# Fitting a helical minibinder to an HMA domain

The target is an HMA domain-containing protein from Actinomycetes, possibly a single domain of it: MGQIVTVQVEGMDCAACGRRLQKVLGRLDGVGAVEADHATGAVRVRFDAGRVDAEALAQLAAEWVEQAGFTVTGTDIGGKEVRS

The starting design is a 71-residue minibinder: SNNSEERRRKIVALVLGQLRKALEKASREGYEEIKKRLEEMIEYVKREGEKNPEVVKKAVRFLLKVLEILD

Here is the predicted structure of the unmutated complex.
């Protein structure tokens, strides 16, 4: 069961912006995958909750996005499992 | 509460891990001024990071600048 932090972002208006956030967030210890969707503004950060505290990661990921020059409008922990 | 302090410790540990990883890269690639600044930031975060949440913000801002240069 994957553990996901979703960071809602304003100002991520293009694919290059999304790729930059994926690269920057992917450098965080404990992060496995980052999917940035510039159409919805959602950045999904998959992580191993056994190695990284979810609230700590959510807070750090939000700070990472802010310092990268984007605005965080929300965070959510424990996003939906998406296996059909 | 104790959970809030533990979360702050975990955030600081994540930031320190990132700083140390950047320090290894800067050292390997001969970025001497960046290496010195990373060492100073690591000491600062170790000393103050759990006490003052602005320290984490400063470290993240610094890391983003450094990682652009090292990348």

The site covers two helical stretches of the target, Arg20 to Arg27 and Glu55 to Ala68, along with loop residues Leu28, Asp29, Val52 and Asp53. The binder meets it with helix 1, helix 3 and its tail. All structures and binding effects here are computed estimates, untested by experiment.

Each design mutates the best design so far and is compared with it. Mutations always refer to the binder.

## The binder's tail and the middle of helix 1

What happens when V56E in helix 3 is combined with D71K in the tail? Computed binding goes down. Binder Val56 only grazes the target's Leu60, while Glu56 brings a negative charge near the target's Glu63. Binder Asp71 forms salt bridges with the target's Lys23 and Arg27, which Lys71 trades for a backbone hydrogen bond to Arg27. Either charge mismatch could be responsible.

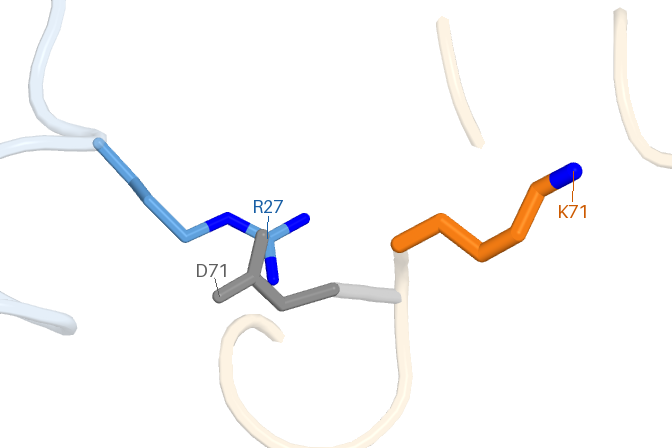
D71K near the target's Arg27, with the old binder overlaid on the new pose; in close-ups the old side chain is gray, the new one orange and target residues blue. Only one of the repeated predictions is pictured each time, with dashes for its possible hydrogen bonds; the text follows the consensus of the predictions, so the two can differ.

How does I11R in helix 1 fare? It gives a poorer predicted binder. Binder Ile11 rests against the target's Ala56 and Gln59, whereas Arg11 only brushes Gln59. Helix 1 gains contacts elsewhere, but the tail loses its salt bridge to the target's Lys23. A long, charged side chain seems a poor substitute for compact hydrophobic packing.

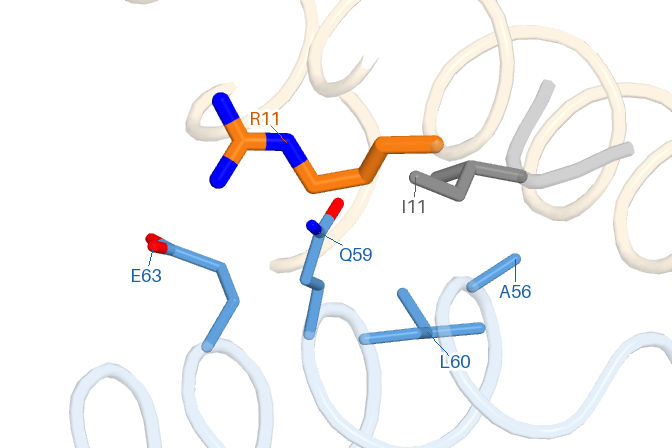
I11R with the target's Ala56, Gln59, Leu60 and Glu63.

What does L14Y do, one turn along the helix? The modelled interaction gets weaker. Binder Tyr14 keeps the leucine's contacts with the target's Val52 and Leu60, reaches Leu28 and Asp29, and hydrogen-bonds to the Asp29 backbone. However, binder Val15 leaves the target's Leu60, and binder Lys21 comes near the like-charged target Arg51. The rigid ring may gain its contacts at its neighbours' expense.

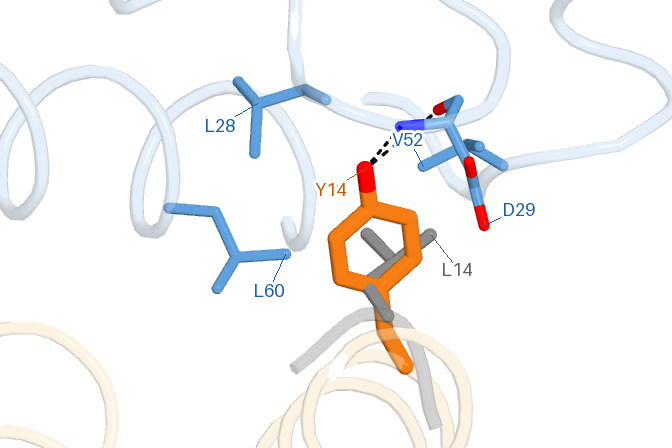
L14Y among the target's Leu28, Asp29, Val52 and Leu60.

## Facing the target's Trp64 and Val52

What follows from V60R and L63I in helix 3? Predicted affinity decreases sharply. Binder Val60 normally nestles against the target's Glu63, Trp64 and Gln67, with binder Leu63 also touching Trp64. The mutant cannot be placed reliably, so its contacts are unknown. Arginine may be too large for the valine's space, though the pair does not isolate it.

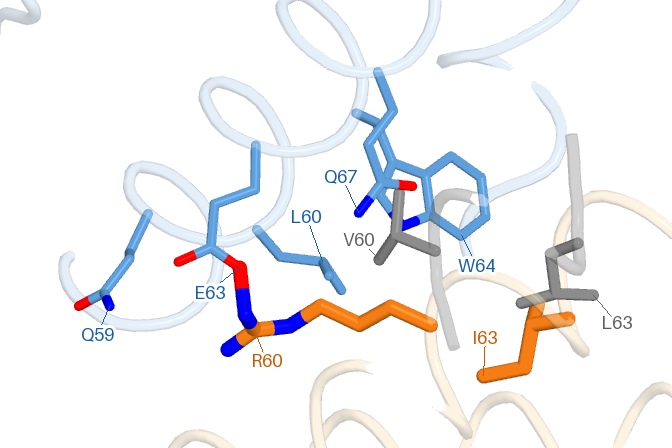
V60R and L63I beside the target's Gln59, Leu60, Glu63, Trp64 and Gln67.

How does the binder respond to L14V and L63V? Its computed binding goes down. Binder Val63 still touches the target's Trp64, but Val14 keeps only Val52 and no longer reaches the target's Leu60. Binder positions 15, 60 and 64 each lose a contact too. The shorter side chains probably leave the interface less well filled.

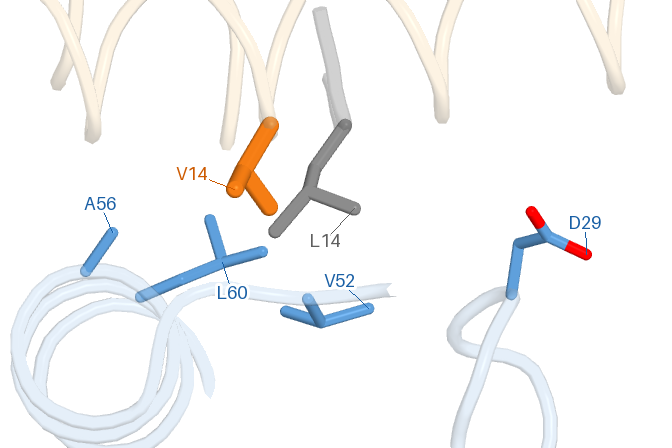
L14V with the target's Asp29, Val52, Ala56 and Leu60.

What about L63F together with D71L? This is a much poorer predicted binder. Binder Phe63 meets the target's Trp64 as leucine does. Binder Leu71 lies against the target's Lys23 and Arg27 but cannot pair with their charges. The lost salt bridges are the clearest change, although the bulkier ring at 63 may contribute.

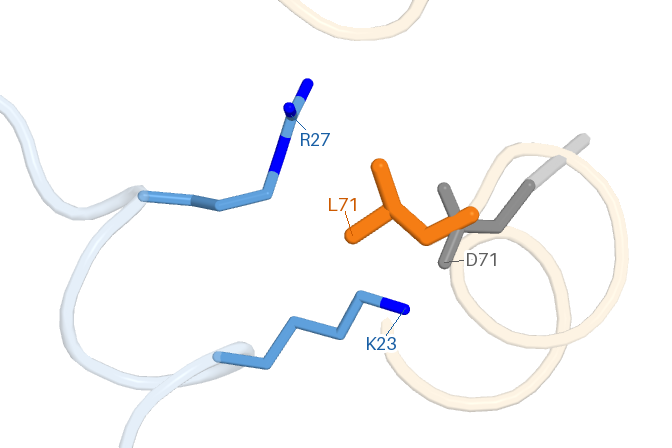
D71L next to the target's Lys23 and Arg27.

Where do K10D and L14R leave the design? Its predicted affinity falls steeply. The model finds no dependable arrangement, so only the old contacts offer clues. Binder Lys10 makes a salt bridge with the target's Asp53, which an aspartate would tend to repel. Arg14 would put a charge where the binder's leucine meets the target's hydrophobic Val52 and Leu60.

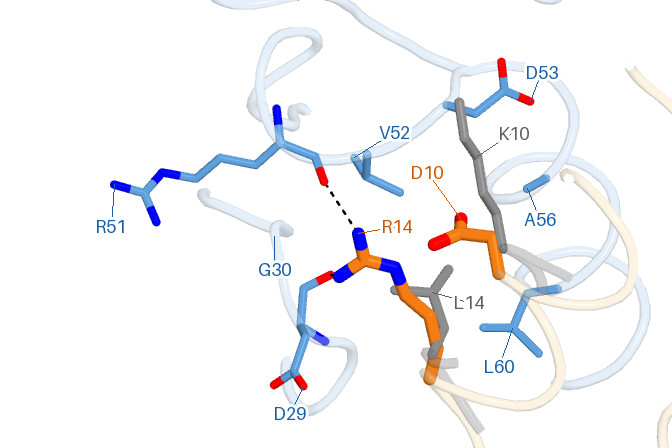
L14R and K10D near the target's Asp29, Val52, Asp53, Ala56 and Leu60.

## Around the target's Arg27, Leu60 and Trp64

What is the effect of Q18E in helix 1 with L64I in helix 3? Predicted affinity increases, and both mutations are carried forward. Binder Glu18 stays against the target's Leu28 and Trp64, while its hydrogen bond moves from the backbone of Arg27 to that of Asp29. Binder Lys21 takes up the bond to Arg27. Binder Ile64 keeps the target's Trp64, Gln67 and Ala68 but loses Val24. The rearranged hydrogen bonds may help despite the like charges of Glu18 and Asp29, but neither mutation can be credited alone.

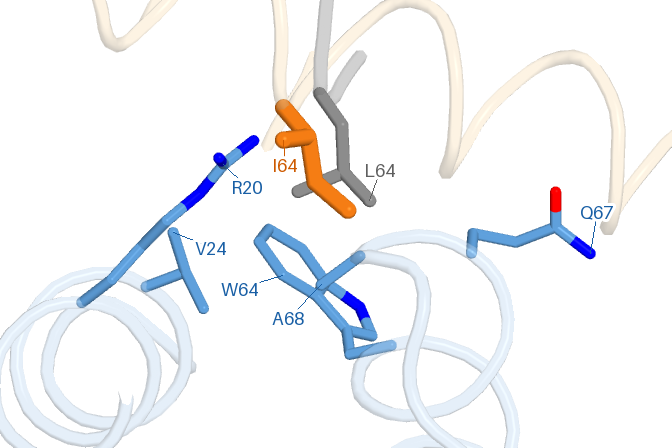
L64I with the target's Arg20, Val24, Trp64, Gln67 and Ala68.

How does I11L compare? Computed binding is about the same, so isoleucine stays. Binder Leu11 keeps the target's Gln59 and exchanges Ala56 for Leu60, while binder Val15 loses its contact with Leu60. The position appears to accept either of these similarly sized hydrophobic residues.

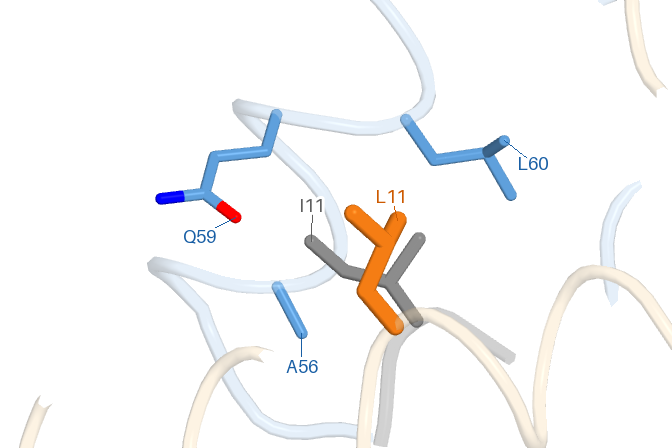
I11L beside the target's Ala56, Gln59 and Leu60.

What does L67N bring to helix 3? The modelled interaction gets much stronger, and this becomes the best design so far. Binder Asn67 lies against the target's Arg27 just as leucine does, and binder Val15 slips off the target's Leu60. These contacts do not explain the gain. A small polar side chain may simply suit the surroundings of a charged arginine.

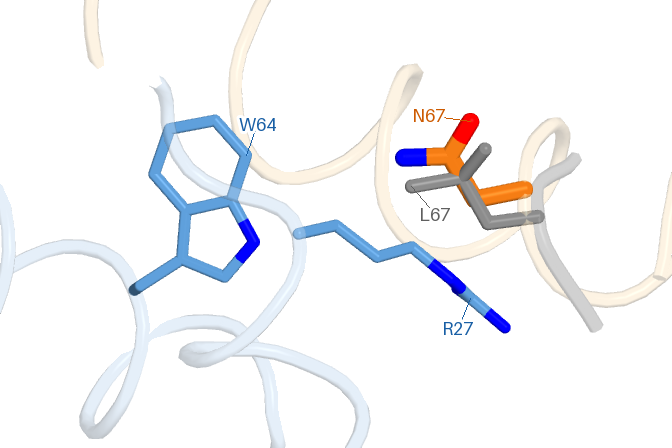
L67N with the target's Arg27 and Trp64.

What happens with V60W alone? Computed binding drops a long way, and no trustworthy binding arrangement emerges. Tryptophan would need to fit where the binder's small valine meets the target's Glu63, Trp64 and Gln67. Together with the earlier arginine design, this suggests there is little spare room.

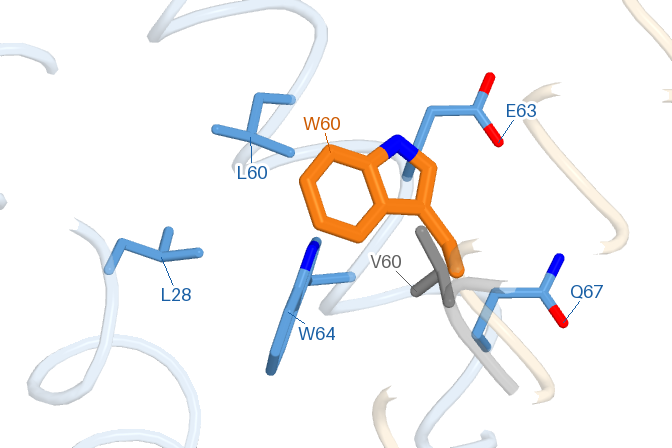
V60W among the target's Leu28, Leu60, Glu63, Trp64 and Gln67.

Does V15L in helix 1 change anything? Predicted affinity is essentially unchanged, and valine is retained. Binder Val15 only skims the target's Leu60, while the longer Leu15 reaches the target's Trp64. The new hydrophobic contact brings no evident advantage.

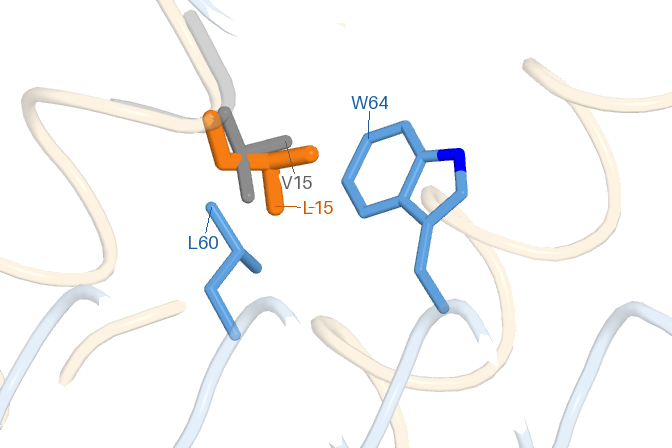
V15L near the target's Leu60 and Trp64.

## Helix 1 along the target's Val52 to Leu60

How does I11R fare in this updated binder? The modelled interaction gets much weaker. Here binder Arg11 keeps contact with the target's Ala56 and Gln59 and adds a hydrogen bond to Gln59. Elsewhere, binder Lys21 loses a salt bridge to the target's Asp29, and binder Glu18 moves away from that residue's charge. The contacts do not clearly account for so large a drop, but both arginine designs suggest a charge is unwelcome at 11.

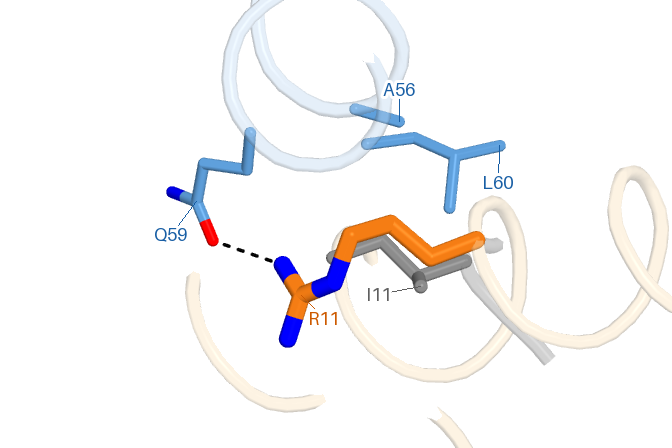
I11R with the target's Ala56, Gln59 and Leu60.

What comes of pairing L14M with G17T? The pair makes a better predicted binder and is carried forward. Binder Met14 keeps the target's Val52, Ala56 and Leu60, all touched by leucine at this stage, and adds Leu57. Binder Thr17 meets the target's Asp29, where glycine has no lasting contact. Asp29 loses both its salt bridge with binder Lys21 and its close approach to the charge of binder Glu18. Flexible methionine may fill the hydrophobic patch more fully, though the threonine could equally supply the gain.

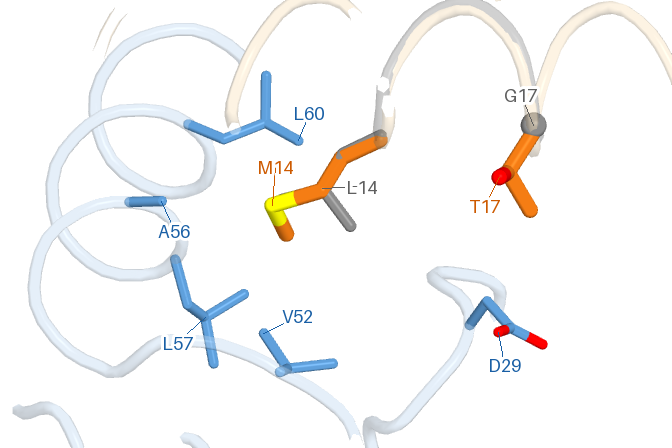
L14M and G17T with the target's Asp29, Val52, Ala56, Leu57 and Leu60.

What if R7H and K10H are made together? Predicted affinity decreases greatly. Binder Arg7 and Lys10 form salt bridges with the target's Glu55 and Asp53, respectively. The histidines still touch those partners, and His7 hydrogen-bonds to Glu55, but both salt bridges vanish, as does the contact from position 7 to the target's Ala56. Histidine is mostly uncharged at neutral pH, so this acidic edge probably needs full positive charges.

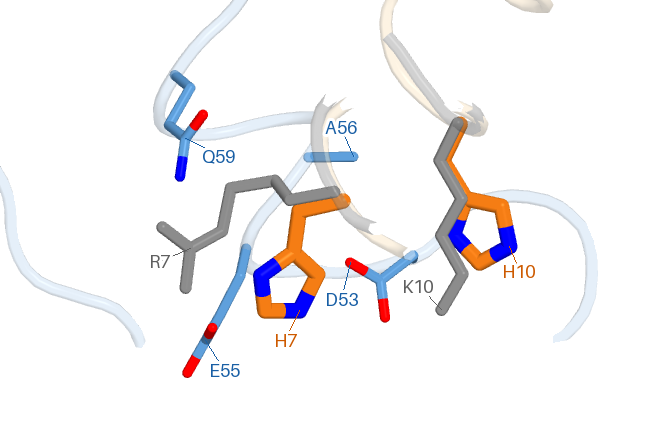
R7H and K10H beside the target's Asp53, Glu55, Ala56 and Gln59.

## From the target's Lys23 across to Leu60

What do E18F and D71F do? Computed binding goes down heavily. Binder Phe18 reaches the target's Val24, Leu25, Leu28 and Leu60, but gives up Trp64 and the hydrogen bond to the Asp29 backbone. Binder Phe71 touches the target's Arg27 and makes a backbone hydrogen bond with Lys23, forfeiting both salt bridges. Binder Thr17 and Asn67 also lose their former partners. The added hydrophobic contact apparently cannot repay these losses.

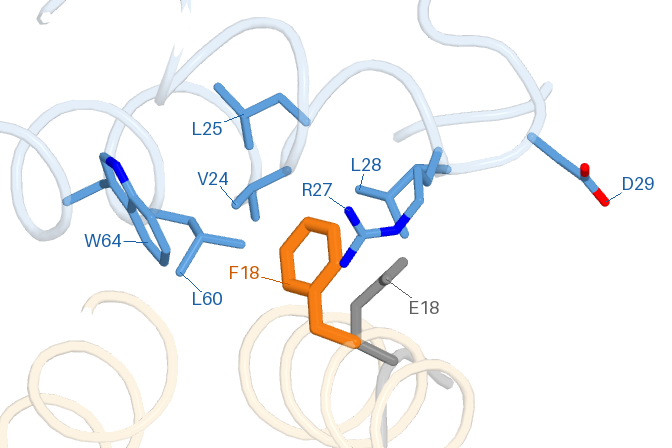
E18F among the target's Val24, Leu25, Arg27, Leu28, Asp29, Leu60 and Trp64.

How do N67W and D71Y work out? The modelled interaction weakens. Binder Trp67 keeps the target's Arg27 and adds Val24, while binder Tyr71 leans on Arg27 with neither salt bridge left. Every replacement of Asp71 accompanies lower predicted affinity, which points to its charge, although each comes with a second mutation.

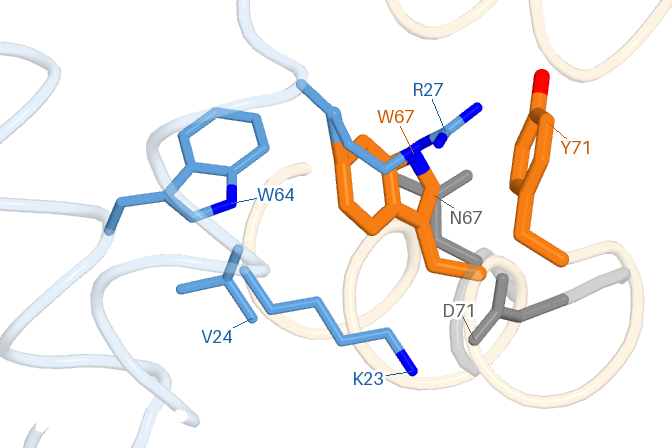
N67W and D71Y with the target's Lys23, Val24, Arg27 and Trp64.

What is the result of V15T? It scores far below the best design so far in predicted binding. Binder Val15 has only a glancing contact with the target's Leu60, yet with Thr15 the binder sits differently and the position has no steady partner. Threonine has nearly valine's shape but carries a hydroxyl. Since leucine is tolerated, hydrophobic character may matter here, perhaps by supporting the binder's own helices.

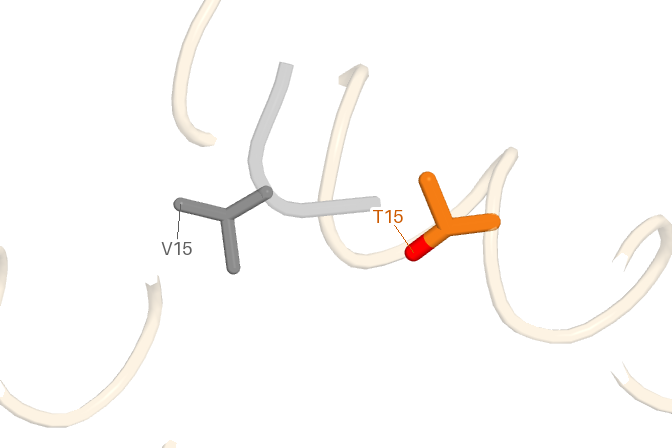
V15T with the old binder overlaid on the new pose and no target residues drawn.

## What the target asks of a binder

The best design overall carries L14M, G17T, Q18E, L64I and L67N. It is a far better predicted binder than the start, with a confidently modelled interface.

Its sequence is: SNNSEERRRKIVAMVLTELRKALEKASREGYEEIKKRLEEMIEYVKREGEKNPEVVKKAVRFLIKVNEILD

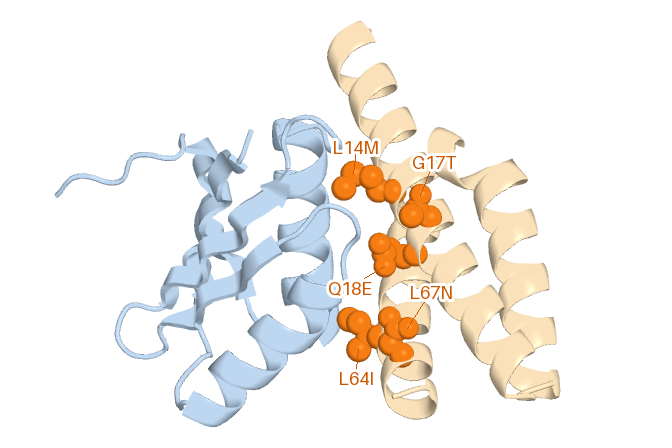
The whole final complex, with the target pale blue, the binder pale orange and the side chains that differ from the start as orange spheres.

The predictions favor a hydrophobic centre of moderately sized side chains. On binder helix 1, that means isoleucine or leucine at 11, valine or leucine at 15, and methionine at 14, facing the target's Val52, Ala56, Leu57 and Leu60. On binder helix 3, Val60, Leu63 and Ile64 gather around the target's Trp64.

Around that centre, they favor polar residues and matched charges. Binder Arg7 and Lys10 pair with the target's Glu55 and Asp53, while binder Glu68 and Asp71 pair with its Arg20, Lys23 and Arg27. Binder Thr17 and Glu18 meet the target's Leu28 and Asp29 loop, though each arrives with another mutation. Asparagine at binder position 67, beside the target's Arg27, gives the clearest predicted gain from one mutation.

The models argue against arginine at binder position 11, tyrosine at 14, threonine at 15 and bulk at 60. Paired mutations also caution against valine or arginine at 14, aromatic rings at 18 or 67, and removing the charges at 7, 10 or 71. Extra contacts alone do not ensure higher predicted affinity, especially when they come at the cost of a salt bridge.